# Editing a minibinder against a Flavobacterium lipoprotein

The target was a lipoprotein from Flavobacterium, possibly a single domain of it.

Target sequence: MKKYYLLLIAIITISCKNKNENNTEKKIDNNIKNGKYKFYKKNRQLYKTLEYINLCGEQYLNQGWYFNKNLDTLYENSNYYKVSMEKNILKPNENSRISLIYKPLMKNSISVLLLGDKNVDDNFCNLKEMKLDTLYFVDNKLEFYQSFKSKGIKKLGGYIFEIKKLKNKVNNHSVYDERKVYVKIIFEVK

Starting 66-residue minibinder: MSRRRKRYRATVEAELLEDGKVIGRAPFTFIVEDLSSAILSAVEEIQRRYGPIPARLRILLEEVEE

The two are predicted to dock like this:
């Protein structure tokens, strides 16, 4: 019995010794993280990057990348999206093809993109007042066309909504795991 | 005083997509308790009818009276 505990303690201790004690998530003169933050192990090895956003005045963990010793992204541990656009500078009523790739947090979930119909605020808070279009990801990929009628800077915003129905029920109701990853895509219409 | 779980009629207009372009349309109607259930029901119905095909879903939730 004690030998098993010692083996478990040794494994945990090795993992803890590899943790970066110089965590730089200090909140100096600031209560809300906003942006990407890098985290290092004791040996100064980059092991994760986290993106935080201001979500209606609250700190929200939006995306995360984990890395091995060779700085390869650990796909299974990470939760992020990538956007590519045919073009991000448009004439009025000109279409641009937008492609998203999403790395989900959960296995066997479905994912959709909910997009607002107006410019999104920097804190995403006005999304609740918008009409939302829902676009279904297949094989973690999504493609659509976007255009704008008027000139100016356009902030196409929304969130990726990942949903997993759980097998267990609570009081005869289905239970879900849910994850939101906020998205903002900037265009200039001139 | 006590909160009751509301039920909604979800009317969904689905536009089936190929390379980002609409190739078909399908309406759905469900009775659901929230938006997550509406989205899941719509996605499951698409998968059942057509297989996993990308789609744009326009979802209207209307409270159902008892």
């Amino acid at each position: 019995m004690k030998k098993y505990y010692l083996l478990l303690i040794a494994i945990i201790t090795i993992s803890c010794k590899n943790k970066n004690e110089n965590n730089t998530e200090k909140k100096i003169d600031n209560n809300i993280k906003n942006g990407k933050y890098k985290f290092y192990k004791k040996n100064r090895q980059l092991y994760k990057t986290l993106e935080y956003i201001n979500l209606c005045g609250e700190q929200y963990l939006n995306q995360g990348w984990y890395f091995n010793k060779n700085l390869d992204t650990l796909y299974e541990n990470s939760n992020y999206y990538k956007v590519s656009m045919e073009k991000n500078i448009l004439k009025p009523n000109e279409n641009s093809r937008i492609s998203l790739i999403y790395k989900p947090l959960m296995k066997n979930s479905i994912s959709v993109l909910l997009l607002g119909d107006k410019n999104v605020d920097d804190n995403f808070c006005n999304l609740k007042e918008m009409k939302l279009d829902t676009l279904y990801f297949v094989d973690n990929k999504l493609e659509f066309y976007q255009s704008f009628k008027s000139k100016g800077i356009k902030k196409l915003g929304g969130y990726i909504f990942e949903i997993k129905k759980l097998k267990n029920k609570v009081n005869n109701h289905s239970v879900y795991d849910e994850r939101k990853v906020y998205v903002k895509i900037i265009f200039e219409v001139k | 005083m006590s909160r009751r779980r509301k039920r909604y009629r979800a009317t969904v207009e689905a536009e089936l997509l190929e390379d980002g372009k609409v190739i078909g349309r399908a309406p759905f109607t469900f009775i659901v308790e929230d938006l997550s259930s509406a989205i899941l029901s719509a996605v499951e119905e698409i998968q059942r009818r057509y297989g996993p095909i990308p789609a744009r879903l326009r979802i209207l939730l209307e409270e159902v009276e008892e």

The site lay mostly on the target's strands. The binder's helix faced a hydrophobic patch of Ile110, Val112, Phe161 and Ile163, along with Tyr136, Tyr176 and Glu178. Its third strand ran beside the target's Asp133 to Tyr136, and its second strand reached the target's Tyr145. All structures, and every verdict on whether an edit helped, hurt or preserved binding, were computed rather than measured.

## Round 1: L57V

L57V, in the binder's third strand, scored far below the starting design and was dropped. Leu57 had rested against the target's Thr134 and shared a backbone hydrogen bond with it, but the variant could not be placed reliably. Valine is shorter and branches next to the backbone, so it may have lacked the necessary reach.

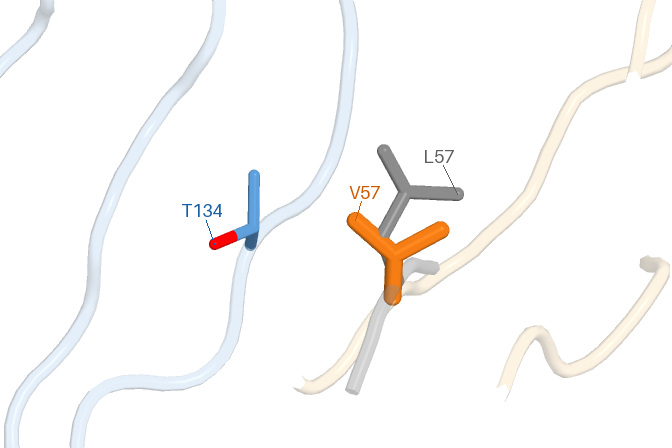
L57V beside target Thr134, with the old side chain gray, the new one orange and the target blue. These views use one predicted model apiece and draw its polar contacts as dashes; the text goes by what most predictions agree on, which may be fewer bonds.

## Round 2: I39M

The helix edit I39M was predicted to destabilize the complex severely and was discarded. The binder's Ile39 had nestled among the target's Val112, Phe161 and Ile163; with methionine, no dependable bound structure emerged. Both side chains are hydrophobic, which suggested that isoleucine's compact shape mattered.

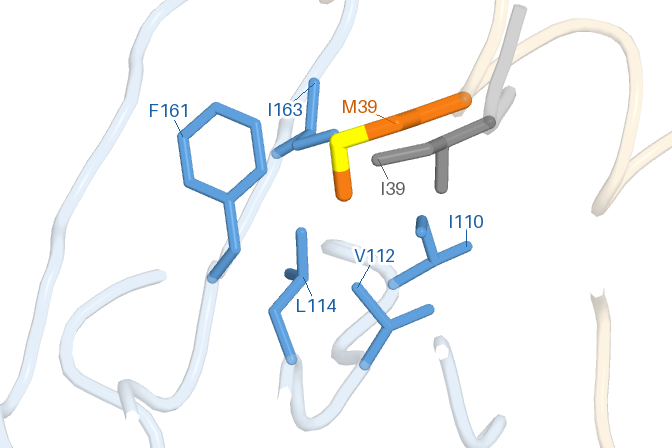
I39M laid onto the earlier pose, with target Ile110, Val112, Leu114, Phe161 and Ile163.

## Round 3: S36A

With S36A in the helix, the binder ranked about level with the start, so serine stayed. Its hydrogen bond to the target's Glu178 gave way to a nonpolar contact between alanine and the target's Phe161. One interaction may have compensated for the other.

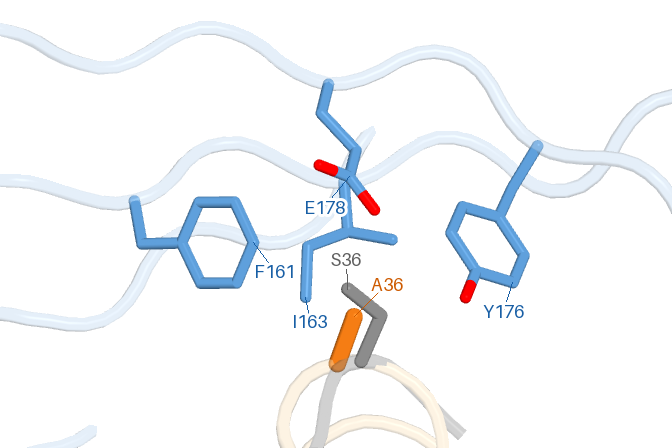
S36A near target Phe161, Ile163, Tyr176 and Glu178.

## Round 4: K21R

K21R, in the second strand, was predicted to boost binding and gave the best design so far. Lysine had leaned against the target's Tyr145. Arginine kept that contact and added a hydrogen bond to the same residue, a plausible source of the gain, since its flat guanidinium group suits both packing and hydrogen bonding.

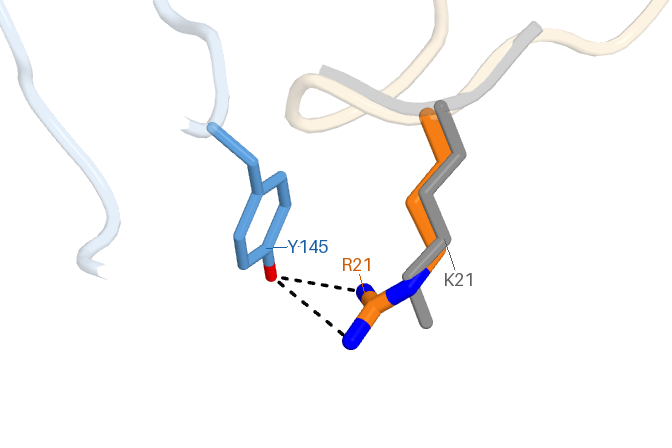
K21R beside target Tyr145.

## Round 5: L57F

L57F ranked worse than the K21R design and was not kept. Phenylalanine preserved both the backbone hydrogen bond and the packing with the target's Thr134, so the contacts did not explain the decline. Its rigid ring may have fitted less comfortably.

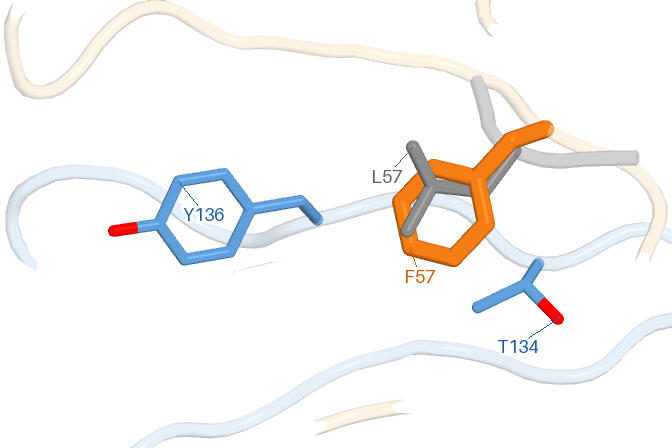
L57F near target Thr134 and Tyr136.

## Round 6: P54L

P54L, in the loop before the third strand, was predicted to diminish binding sharply and was rejected. Proline had lain against the target's Val138, whereas the leucine variant had no trustworthy placement. Proline restricts the backbone and may have positioned the adjoining strand for pairing.

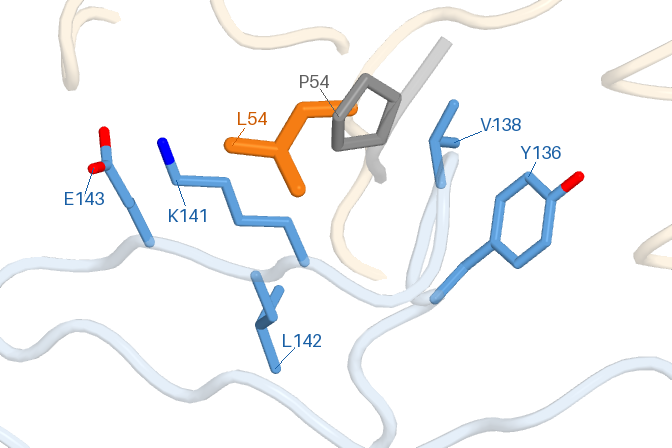
P54L laid onto the earlier pose, with target residues including Tyr136, Val138 and Leu142.

## Round 7: P54F

P54F scored far below the best design so far, and proline remained. The binding arrangement again became uncertain, leaving no reliable counterpart to the contact with the target's Val138. Two larger hydrophobic replacements had now fared poorly, pointing to proline's geometry as the likely requirement.

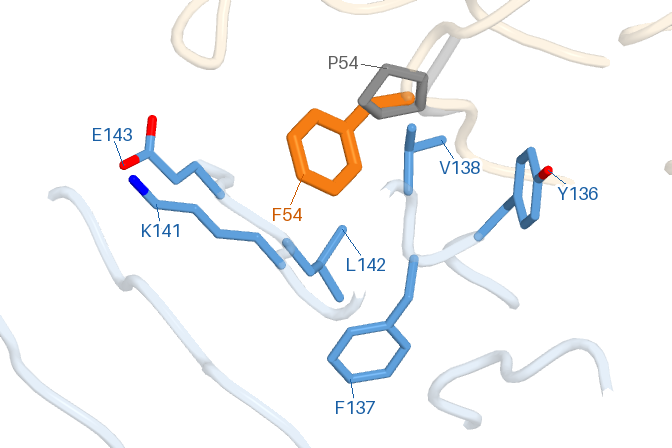
P54F laid onto the earlier pose, with target residues including Tyr136, Phe137 and Val138.

## Round 8: A55L and L57N

Together, the third-strand edits A55L and L57N ranked far worse and were dropped. The binder's Ala55 and Leu57 had made backbone hydrogen bonds to the target's Tyr136 and Thr134, respectively, but this variant yielded no credible complex. Extra bulk at 55, a polar amide at 57, or both could have disturbed the pairing.

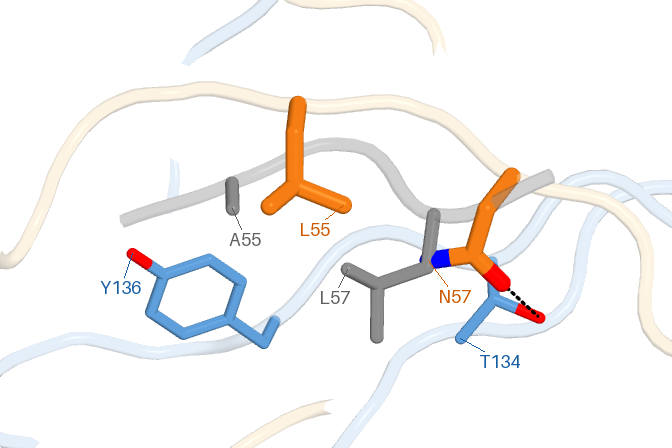
A55L and L57N beside target Thr134 and Tyr136.

## Round 9: L57M

L57M was predicted to stabilize the complex greatly, and it joined K21R in the best design so far. Methionine retained leucine's backbone hydrogen bond and packing with the target's Thr134, while the binder's Ile39 and Ile59 now also met that threonine. A long, flexible, unbranched side chain may have let helix and strand settle more snugly than leucine, valine or phenylalanine allowed.

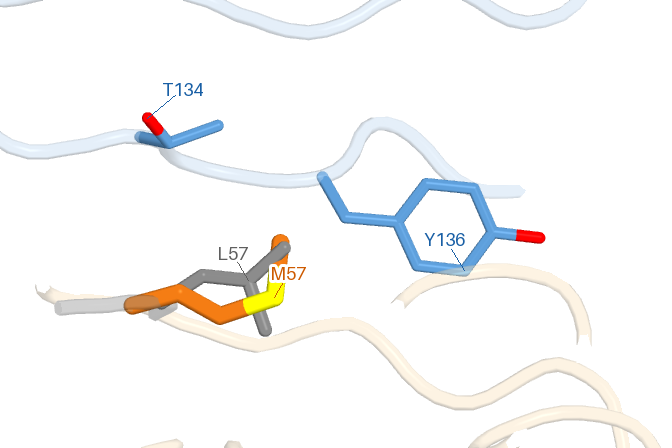
L57M near target Thr134 and Tyr136.

## Round 10: V43I

The helix edit V43I left predicted binding essentially unchanged and was not adopted. Both side chains touched the target's Ile110 and Tyr136, so the extra carbon apparently fitted without adding anything useful.

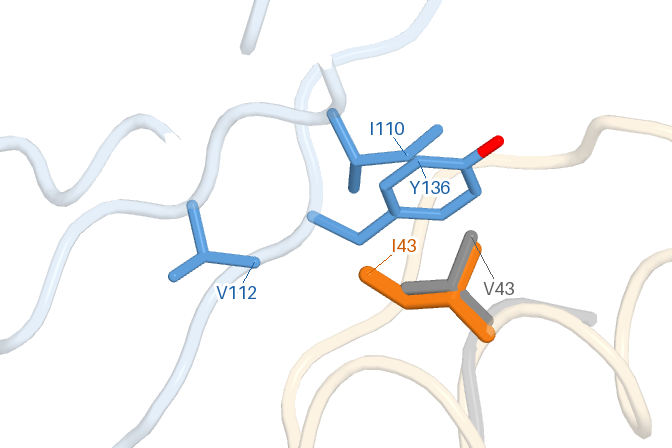
V43I near target Ile110, Val112 and Tyr136.

## Round 11: L40E and R58P

Combining L40E in the helix with R58P in the third strand was predicted to diminish binding greatly, and neither was kept. Leu40 had covered the target's Ile110, Ile163 and Tyr176; glutamate lost Ile163, although it added a hydrogen bond to Tyr176. Proline only grazed the target's Asp133, with which Arg58 had formed a salt bridge.

The binder also shifted, bringing its Leu35 against the target's Phe161 and taking its Ile39 and Ile59 off Thr134. A charge on the hydrophobic patch, a lost salt bridge and a proline within a strand were all plausible causes, which this round could not separate.

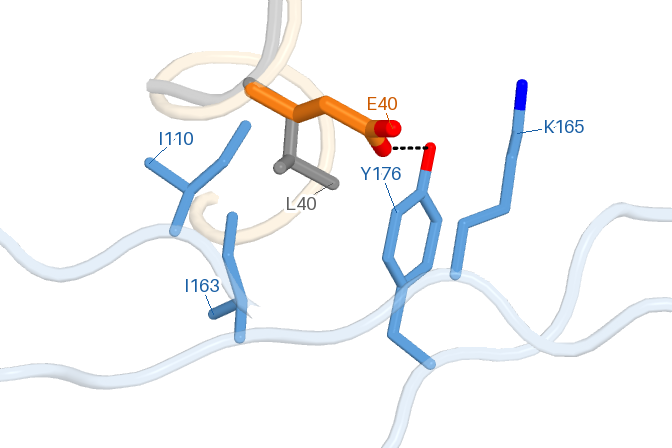
L40E near target Ile110, Ile163, Lys165 and Tyr176.

## Round 12: S36T and Q47R

The helix pair S36T and Q47R scored above the best design so far, and both were carried forward. By this stage Ser36 lay against the target's Ile163 and Tyr176 while hydrogen bonding to Glu178, and threonine did the same. Arg47 likewise preserved glutamine's hydrogen bond to the target's Tyr136. These unchanged contacts did not explain the gain, and neither edit could be credited alone.

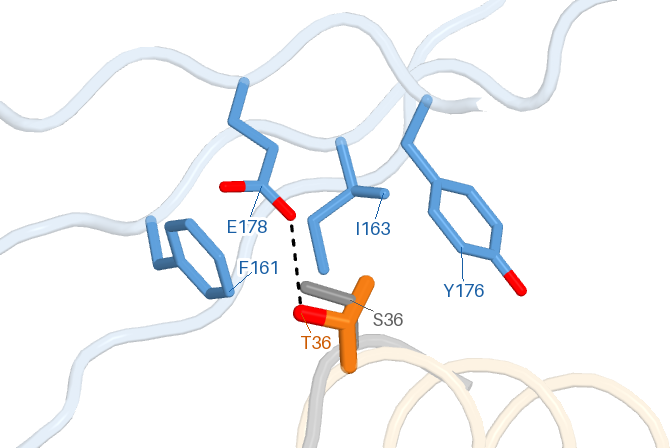
S36T near target Phe161, Ile163, Tyr176 and Glu178.

## Round 13: L40I and R49E

L40I and R49E, both in the helix, made little difference to the ranking and were set aside. Isoleucine kept leucine's contacts with the target's Ile163 and Tyr176 but lost Ile110. Binder position 49 had no lasting target contact with either side chain, which may be why reversing its charge was tolerated.

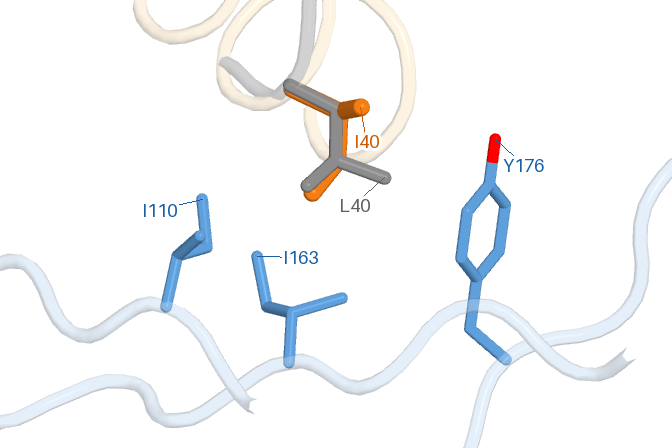
L40I near target Ile110, Ile163 and Tyr176.

## Round 14: V22P and R58K

V22P with R58K scored on a par with the best design so far, which stood. Binder position 22, in the second strand, did not consistently touch the target before or after. Lys58 maintained the salt bridge to the target's Asp133, suggesting that either positive side chain could serve.

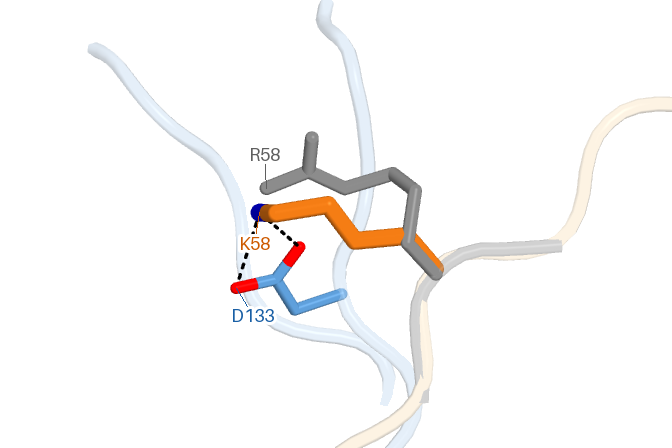
R58K beside target Asp133.

## Round 15: S37E and R58K

S37E with R58K was predicted to leave the complex about as stable as before, and neither edit was retained. In the helix, Ser37 had hydrogen bonded to the target's Tyr176, which glutamate merely brushed. Lysine again paired with the target's Asp133. The serine's hydrogen bond therefore seemed dispensable in this combination.

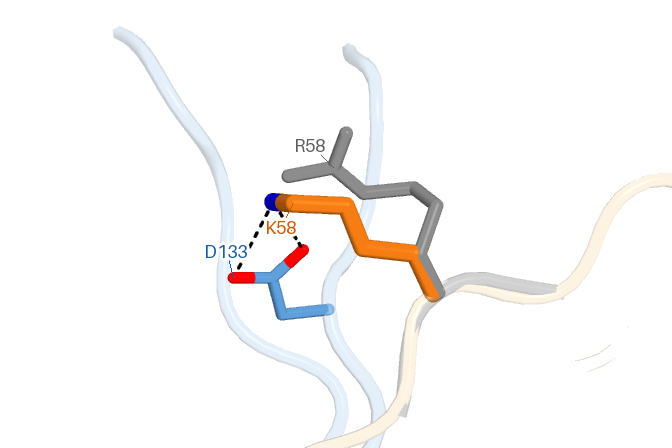
R58K with target Asp133.

## The final design and what the target favored

The overall best design came from round 12 and carried K21R, S36T, Q47R and L57M. It ranked far better than the start, and its interface was predicted with confidence.

Final sequence: MSRRRKRYRATVEAELLEDGRVIGRAPFTFIVEDLTSAILSAVEEIRRRYGPIPARMRILLEEVEE

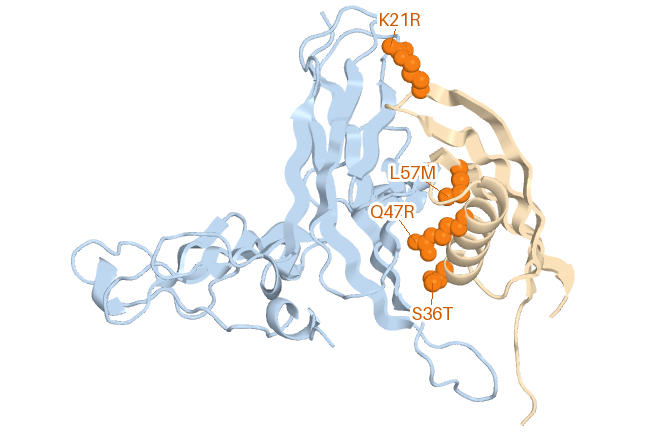
The final complex, with the target pale blue, the binder pale orange and side chains that differ from the start as orange spheres.

The predictions favored a binder helix presenting branched hydrophobic side chains at 39, 40 and 43 to the target's nonpolar patch. Alongside it, they favored a strand paired through the backbone at 55 and 57, with proline leading in at 54 and flexible methionine at 57.

Around this core, the preferred binder had Arg21 against the target's Tyr145 and a positive residue at 58 opposite Asp133. Thr36 and Arg47, hydrogen bonded to the target's Glu178 and Tyr136 respectively, were favored as a pair.

The predictions argued against methionine at binder position 39, leucine or phenylalanine at 54, and valine or phenylalanine at 57, as well as A55L with L57N and L40E with R58P. Hydrophobicity alone was not enough in the modelled core, where side-chain shape appeared to matter too.